The target is a Rieske 2Fe-2S domain-containing protein from Thiospirillum jenense.

Target sequence: MVAVAWVNELAEGQFKQVEVNGQAFIIAEAHGLIYALADQCGHEDYPLSYGCIHGDTIKCSLHGSRFDLLTGFPLDEPAELPVPVYRVVVGFDRVWIDPREPVDPEEYYHEVKGY

Starting minibinder: RTKRTLFVFNPLKEREKIMSLAKGLEPSKPLTEEDLEKIRDILRVIFGEDSEDIVDESMAEIEKDIDDGNTVSAYIEYDKEKNLLVLIIDVEEN

Modelled complex:
Amino acid sequence: MVAVAWVNELAEGQFKQVEVNGQAFIIAEAHGLIYALADQCGHEDYPLSYGCIHGDTIKCSLHGSRFDLLTGFPLDEPAELPVPVYRVVVGFDRVWIDPREPVDPEEYYHEVKGY
Amino acid sequence: RTKRTLFVFNPLKEREKIMSLAKGLEPSKPLTEEDLEKIRDILRVIFGEDSEDIVDESMAEIEKDIDDGNTVSAYIEYDKEKNLLVLIIDVEEN
């Protein structure tokens, strides 16, 4: 895991772009939780960092699709593929991610939804 | 007077493993040597195998707080709605 931000660099409803080995990520804070996503809007390679956070979602400024911050799943068309999300650890006033290990979307389906 | 360190993470597949490792960790209970090994094992699961330096640094900070004469305790909370585990390290300065 790699430290990518200090916790005090974030605020509710804000996000920060960070870069690890030339790869860009978004670190976002919403409702007191910190999330990490690839800085890309699905299949278009358009930076999500040009967008905005609204509640528990981030909206792509190119297509207007919203993505769930927890799972990366698209909530609106035209996006059809999830944005890769990464496991976040917050410790020692720092935000840590593993940029080499995106979360498997099927784990969110079984662990989070409760269906 | 008190310092709280949180390790907040989405456990995904590792929830049961971490909860098992955390047996015996209780709020306000001073950490024993056995408890320190439990915390080390939990941090290894949290940060992954190739993060031993981060784990060692984390444990060194906890041990320093104990060596400074502070009361250090640790416990796990699980937020079911958000599917998040929180490892809480409480340091009570005297």
């Amino acid at each position: 895991m790699v430290a990518v931000a200090w916790v005090n660099e974030l605020a509710e409803g804000q996000f920060k772009q960070v870069e690890v080995n030339g790869q860009a990520f978004i670190i976002a804070e919403a409702h007191g939780l910190i999330y990490a996503l690839a800085d890309q809007c699905g299949h278009e390679d358009y930076p999500l960092s040009y967008g905005c956070i609204h509640g528990d979602t981030i909206k792509c400024s190119l297509h207007g699709s919203r993505f769930d911050l927890l799972t990366g799943f698209p909530l609106d068309e035209p996006a059809e593929l999830p944005v890769p999300v990464y496991r976040v650890v917050v410790g020692f006033d720092r935000v840590w991610i593993d940029p080499r290990e995106p979360v498997d979307p099927e784990e969110y389906y079984h662990e989070v939804k409760g269906y | 007077r008190t310092k709280r360190t949180l390790f907040v993470f989405n456990p995904l597949k590792e929830r049961e493993k971490i909860m098992s490792l955390a047996k015996g960790l209780e709020p306000s209970k001073p950490l024993t040597e056995e408890d320190l090994e439990k915390i080390r094992d939990i941090l290894r699961v949290i940060f992954g195998e190739d993060s031993e330096d981060i784990v060692d640094e984390s444990m060194a900070e906890i041990e320093k707080d104990i060596d400074d004469g502070n009361t250090v305790s640790a416990y796990i909370e699980y937020d079911k709605e958000k599917n998040l585990l929180v490892l809480i390290i409480d340091v009570e300065e005297n």

Every structure and binding outcome described here was computed rather than measured.

## Trial 1: P11→H and K82→T

Both edits fell in binder loops, where P11 had no consistent partner and K82 rested against the target's L33. The variant was predicted to bind about as well as the starting design, which remained the working design. H11 reached the target's R87 and T82 kept the L33 contact, while the binder's K13 lost its salt bridge to E107. Gains and losses may have cancelled.

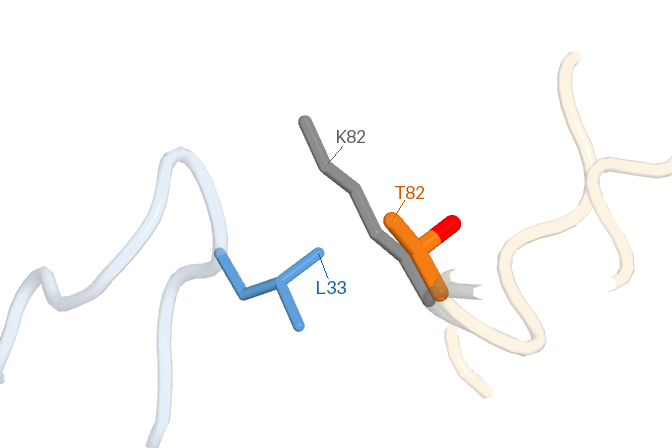
K82→T near the target's L33, with the old side chain gray, the new one orange and target residues blue. Dashes in these pictures mark polar contacts in a single prediction; only those that persist from model to model count as bonds in the text.

## Trial 2: K13→Y and I46→M

Loop residue K13 paired with the target's E107, and I46, in the second helix, packed against its V89. Predicted affinity did not depart from the working design's, so neither edit was kept. Both new side chains only grazed the target, while the binder's F9 picked up R87. The K13 salt bridge appeared dispensable.

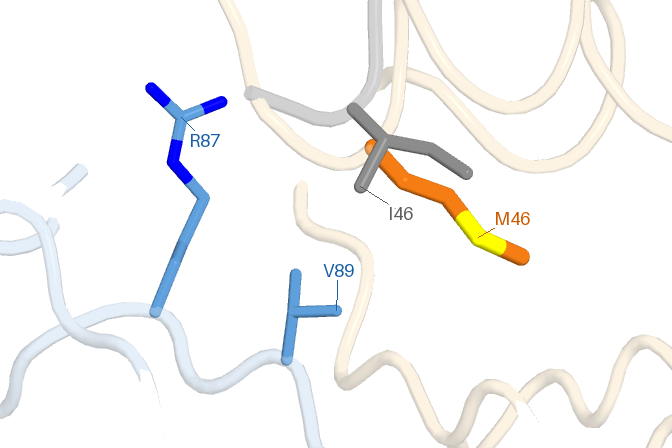
I46→M beside the target's R87 and V89.

## Trial 3: F7→Y, I46→T and L84→E

F7, on the first strand, lay against the target's G91 and F92. I46 met its V89, and L84, on the third strand, its L33. Modelled binding worsened, and the edits were dropped. No reliable pose emerged, but each edit added polarity at a nonpolar contact, a plausible cost.

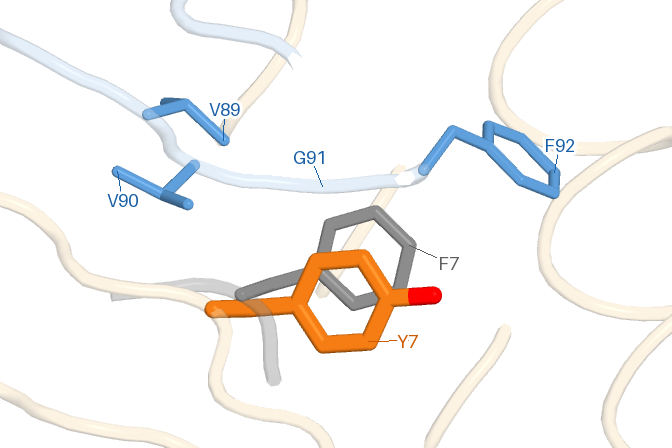
F7→Y with the target's V89 through F92.

## Trial 4: F9→Y and E61→Q

F9, on the first strand, packed against the target's V89, and E61, in the third helix, against its F92. The pair conferred no change in predicted binding and was set aside. Y9 traded V89 for packing and hydrogen bonding with R87, apparently an even exchange, while Q61 stayed on F92.

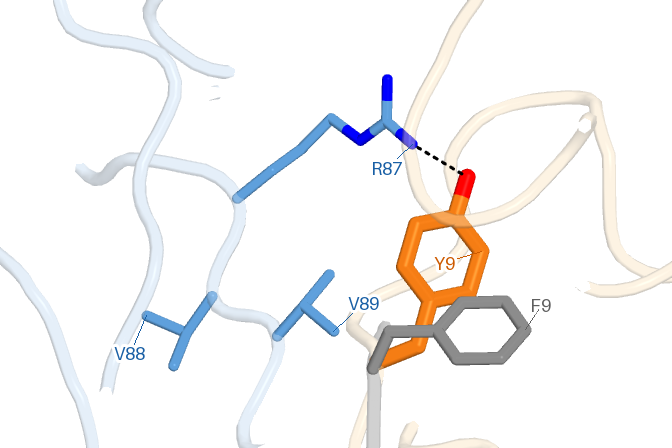
F9→Y beside the target's R87, V88 and V89.

## Trial 5: P11→H and S58→M

P11 still lacked a partner, while S58, in the third helix, touched the target's F92. With these edits the binder was predicted to be stronger, and it became the working design.

The pose shifted. H11 settled among the target's L70, R87, V103 and Y108, hydrogen bonding to L70's backbone and, through its own backbone, to R87. The binder's N10 paired with V88. M58 reached both F92 and W96, aromatic rings that suit a long, flexible, nonpolar side chain. Since P11→H had brought no gain alongside K82→T, the benefit may have depended on methionine or on the combination.

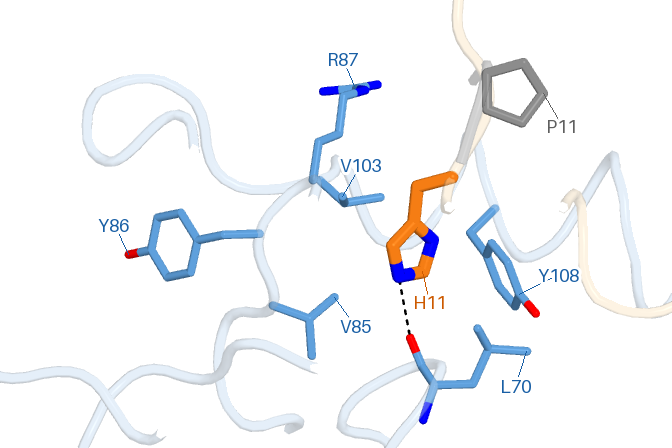
P11→H among the target's L70, R87, V103 and Y108.

## Trial 6: F9→R and F47→A

F9 now lay against the target's R87 and V89, while F47, in the second helix, covered its M1, V89 and W96. The variant was predicted to bind far worse and was discarded. Both replacements made only glancing contact, and the binder shifted, losing its backbone bonds to V88 and L70. Removing the rings probably stripped away central packing, and arginine may also have been repelled by R87.

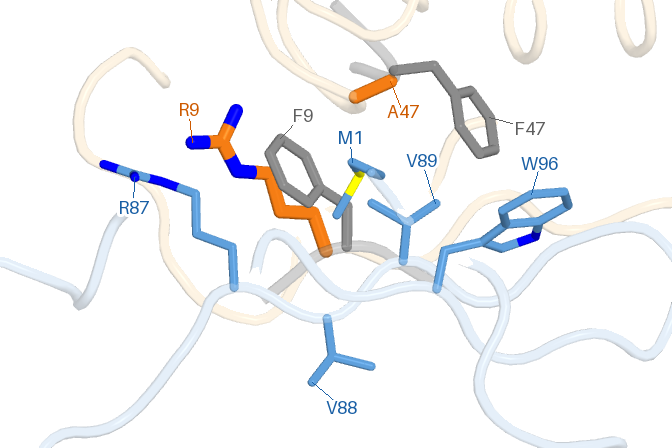
F9→R and F47→A with the target's M1, R87, V89 and W96.

## Trial 7: D50→E and E61→L

Loop residue D50 only brushed the target's R100, and E61 sat against its F92. Predicted affinity improved, and both edits joined the working design. The longer E50 formed a salt bridge with R100, while L61 gave F92 a nonpolar neighbor. The binder's S51 and I54 also regained contact with the target's M1. Either edit could have been responsible.

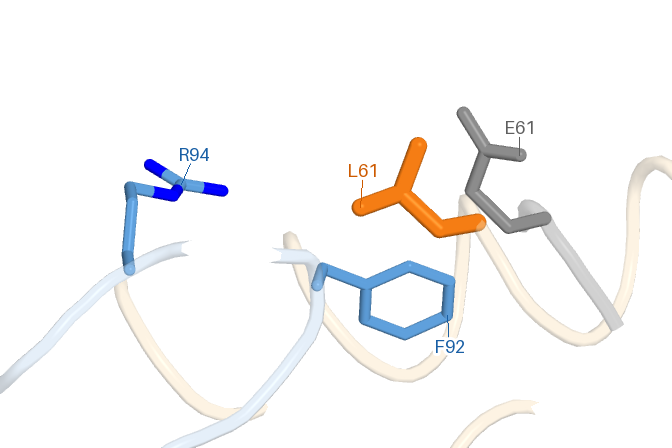
E61→L near the target's F92 and R94.

## Trial 8: H11→F, L12→K and S51→F

Among these loop residues, H11 engaged the target's L70, R87 and V103, L12 skimmed its E111, and S51 hydrogen bonded to its M1 backbone. Modelled binding worsened sharply, so none was adopted. There was no dependable pose to inspect, although phenylalanine cannot supply the side-chain hydrogen bonds of histidine or serine.

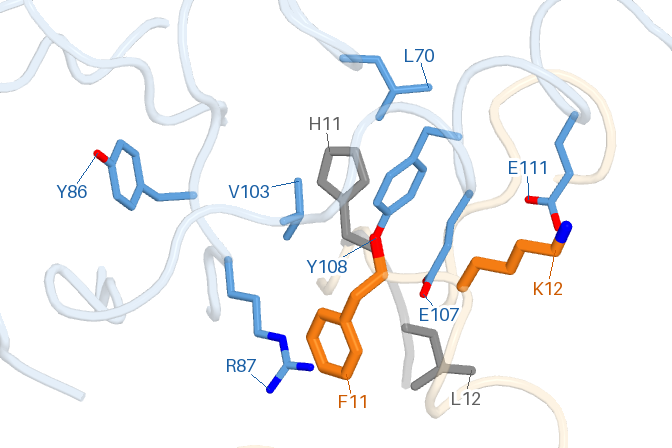
H11→F and L12→K near the target's L70, R87, V103 and E111.

## Trial 9: N10→A and K82→T

N10, on the first strand, packed against the target's V88 and hydrogen bonded to its backbone, while K82 touched its L33. The pair greatly diminished predicted binding and was rejected. A10 lost the bonds to V88, and T82 left L33. Because K82→T had been tolerated in trial 1, albeit in another context, losing asparagine was the likelier cause.

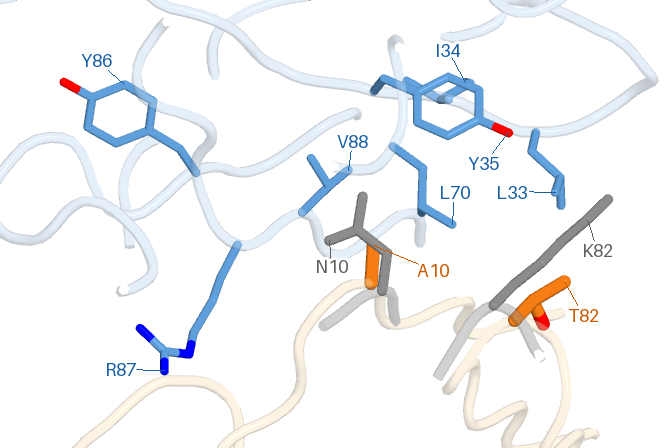
N10→A and K82→T with the target's L33, R87 and V88.

## Trial 10: L6→F and I46→L

L6, on the first strand, was at the fringe of the target's V90 through F92, and I46 packed against its V89. The edits left a weaker predicted binder and were not kept. F6 gained nothing, L46 loosened from V89, and the binder's F9 lost R87. Methionine had also loosened at position 46 without an overall penalty, so that alone did not explain the result.

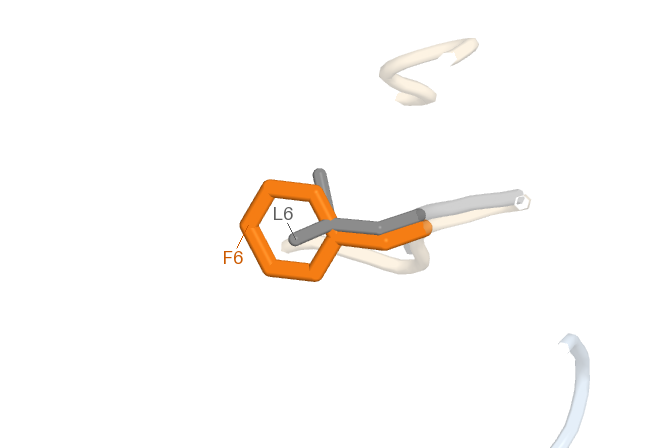
L6→F, with no target residue close enough to draw.

## Trial 11: V8→M and Y78→K

V8, on the first strand, paired backbone to backbone with the target's V90, and Y78, on the second, grazed its E111. The variant was predicted to bind much worse and was dropped. M8 kept the pairing, K78 found no lasting partner, and the binder's F9 lost R87. These modest changes left the size of the decline unexplained.

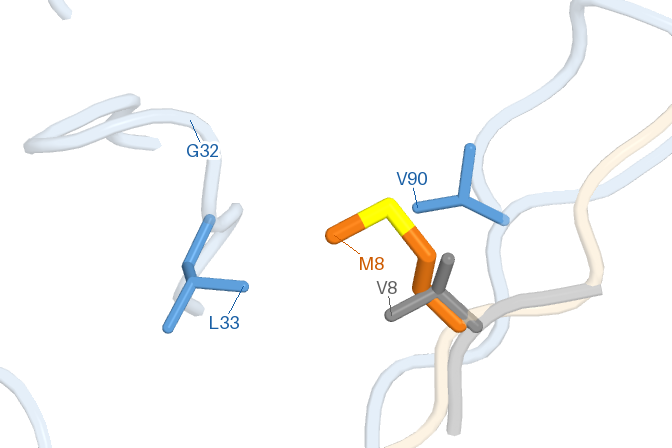
V8→M beside the target's G32, L33 and V90.

## Trial 12: K13→Q and S51→F

K13 now formed a salt bridge with the target's E101 and lay against the like-charged R87. S51 bonded to the target's M1 backbone. Predicted affinity declined steeply, and the working design stood. Q13 hydrogen bonded to E107, while F51 merely packed against M1 and the binder's I54 lost that contact. S51→F had also featured in trial 8, suggesting that this spot prefers a small polar residue.

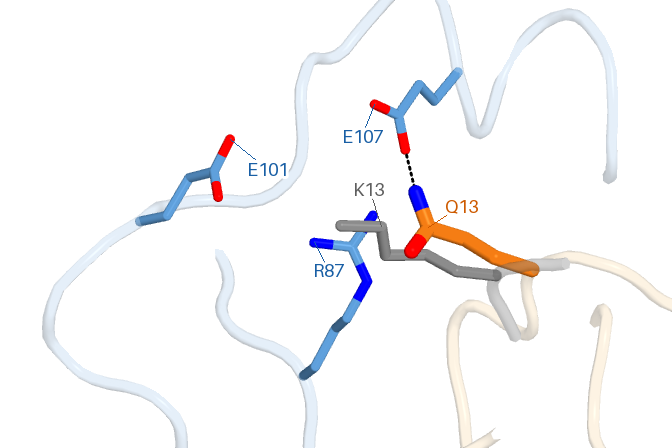
K13→Q with the target's R87, E101 and E107.

## Trial 13: F7→Y and H11→Q

F7 covered the target's G91 and F92, while H11 linked to its L70, R87 and V103. Modelled binding worsened, and both edits were abandoned. Q11 held only R87, and Y7 replaced the binder's V8 as the backbone partner of V90. The strand had apparently slipped by one residue, sacrificing packing at both edited positions.

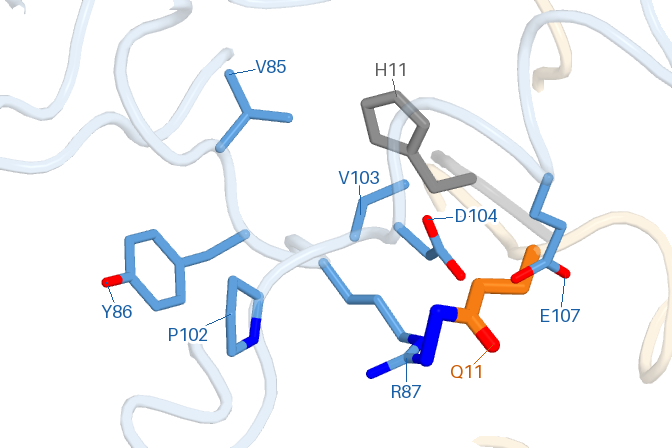
H11→Q near the target's R87, V103 and E107.

## Trial 14: F7→R and L61→E

Both F7 and L61 leaned on the target's F92, with F7 also touching G91. The edits reduced predicted binding and were not retained. E61 still touched F92, but the strand slipped again, with R7 pairing to V90 and the binder's F9 moving to L33 and I34. Phenylalanine at position 7 may help hold the strand in register.

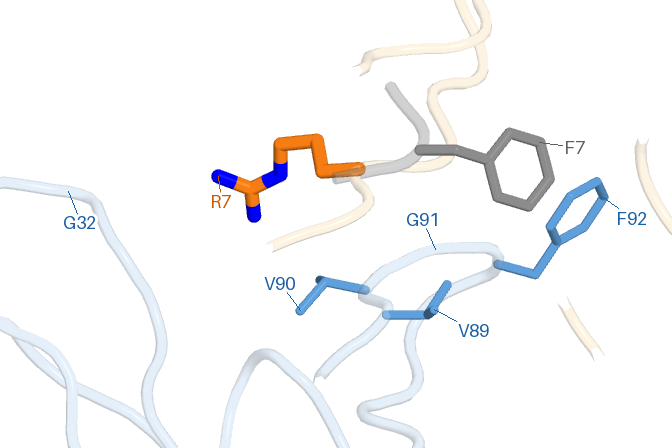
F7→R with the target's V89 through F92.

## Trial 15: R1→S, T2→R and K3→R

These residues opened the binder's first strand, and none had a steady contact with the target. The edits produced a stronger predicted binder and entered the working design. The new residues also made no consistent contacts, so the interface offered no explanation.

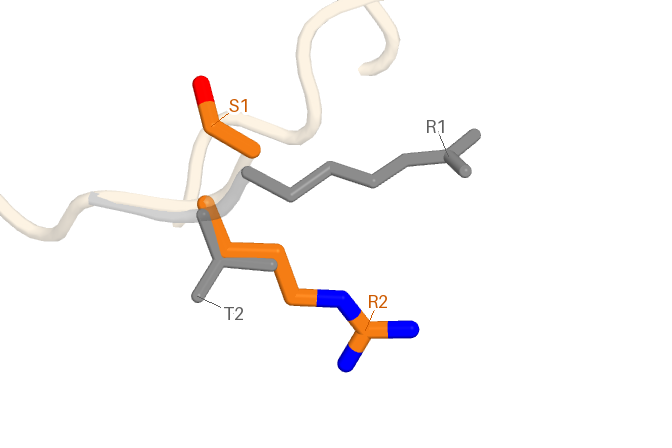
R1→S and T2→R, with no target residue close enough to draw.

## Trial 16: I54→K, K80→P and L84→Y

I54, in the third helix, packed against the target's M1 and W96. Loop residue K80 brushed its V112, and L84 its L33. The variant was predicted to bind worse and was not kept. Y84 packed against L33 and P80 stayed peripheral, but K54 lost M1, and the binder's E57 lost a salt bridge to R94. A charge in this nonpolar patch may have outweighed contacts gained elsewhere.

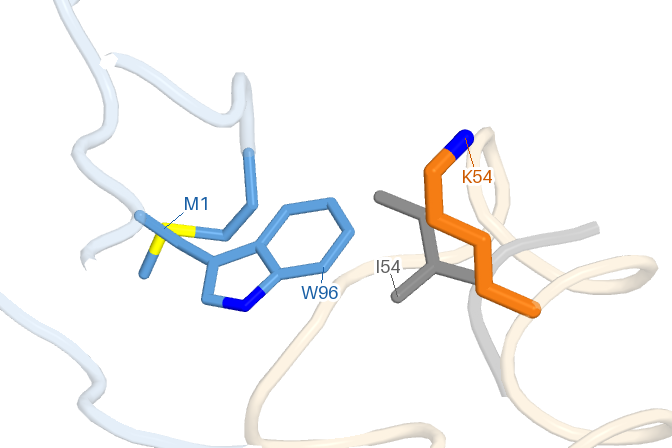
I54→K beside the target's M1 and W96.

## What the target wants

The best design came from trial 15 and carried R1→S, T2→R, K3→R, P11→H, D50→E, S58→M and E61→L. It was predicted to bind far better than the start, with a confidently modelled interface.

Final sequence: SRRRTLFVFNHLKEREKIMSLAKGLEPSKPLTEEDLEKIRDILRVIFGEESEDIVDEMMALIEKDIDDGNTVSAYIEYDKEKNLLVLIIDVEEN

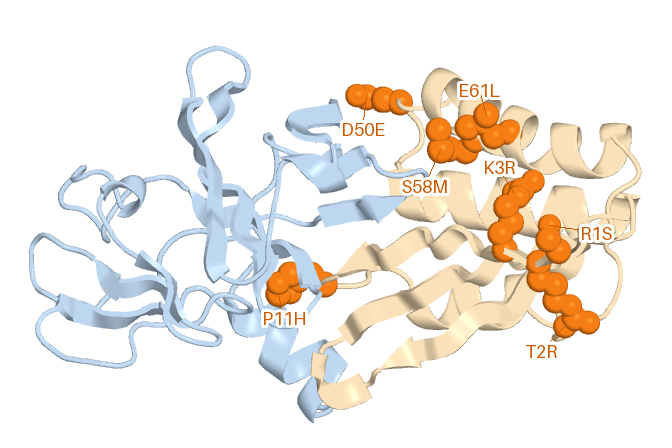
The final complex, with the target pale blue, the binder pale orange and side chains that differ from the start as orange spheres.

The predictions favor a binder strand paired along the target's V88 to V90, with V8 and N10 supplying backbone bonds and asparagine adding a side-chain bond. They favor aromatic rings at binder positions 7 and 9, phenylalanine in particular at 7, and histidine at 11 to reach the target's L70 and V103.

Alongside the strand, the target's M1, V89, F92 and W96 appear to want nonpolar cover, supplied by the binder's I46, F47, I54, M58, L61 and I62. At the margins, the models favor serine at 51 for the target's M1 backbone, and show the binder's K13 and E57 pairing with E101 and R94.

Because edits came in groups, individual contributions remain inferred. Still, the predictions argue against putting charges at binder positions 7, 9 or 54, shrinking F47, adding bulk at 51, or giving up the hydrogen bonds of N10 and H11.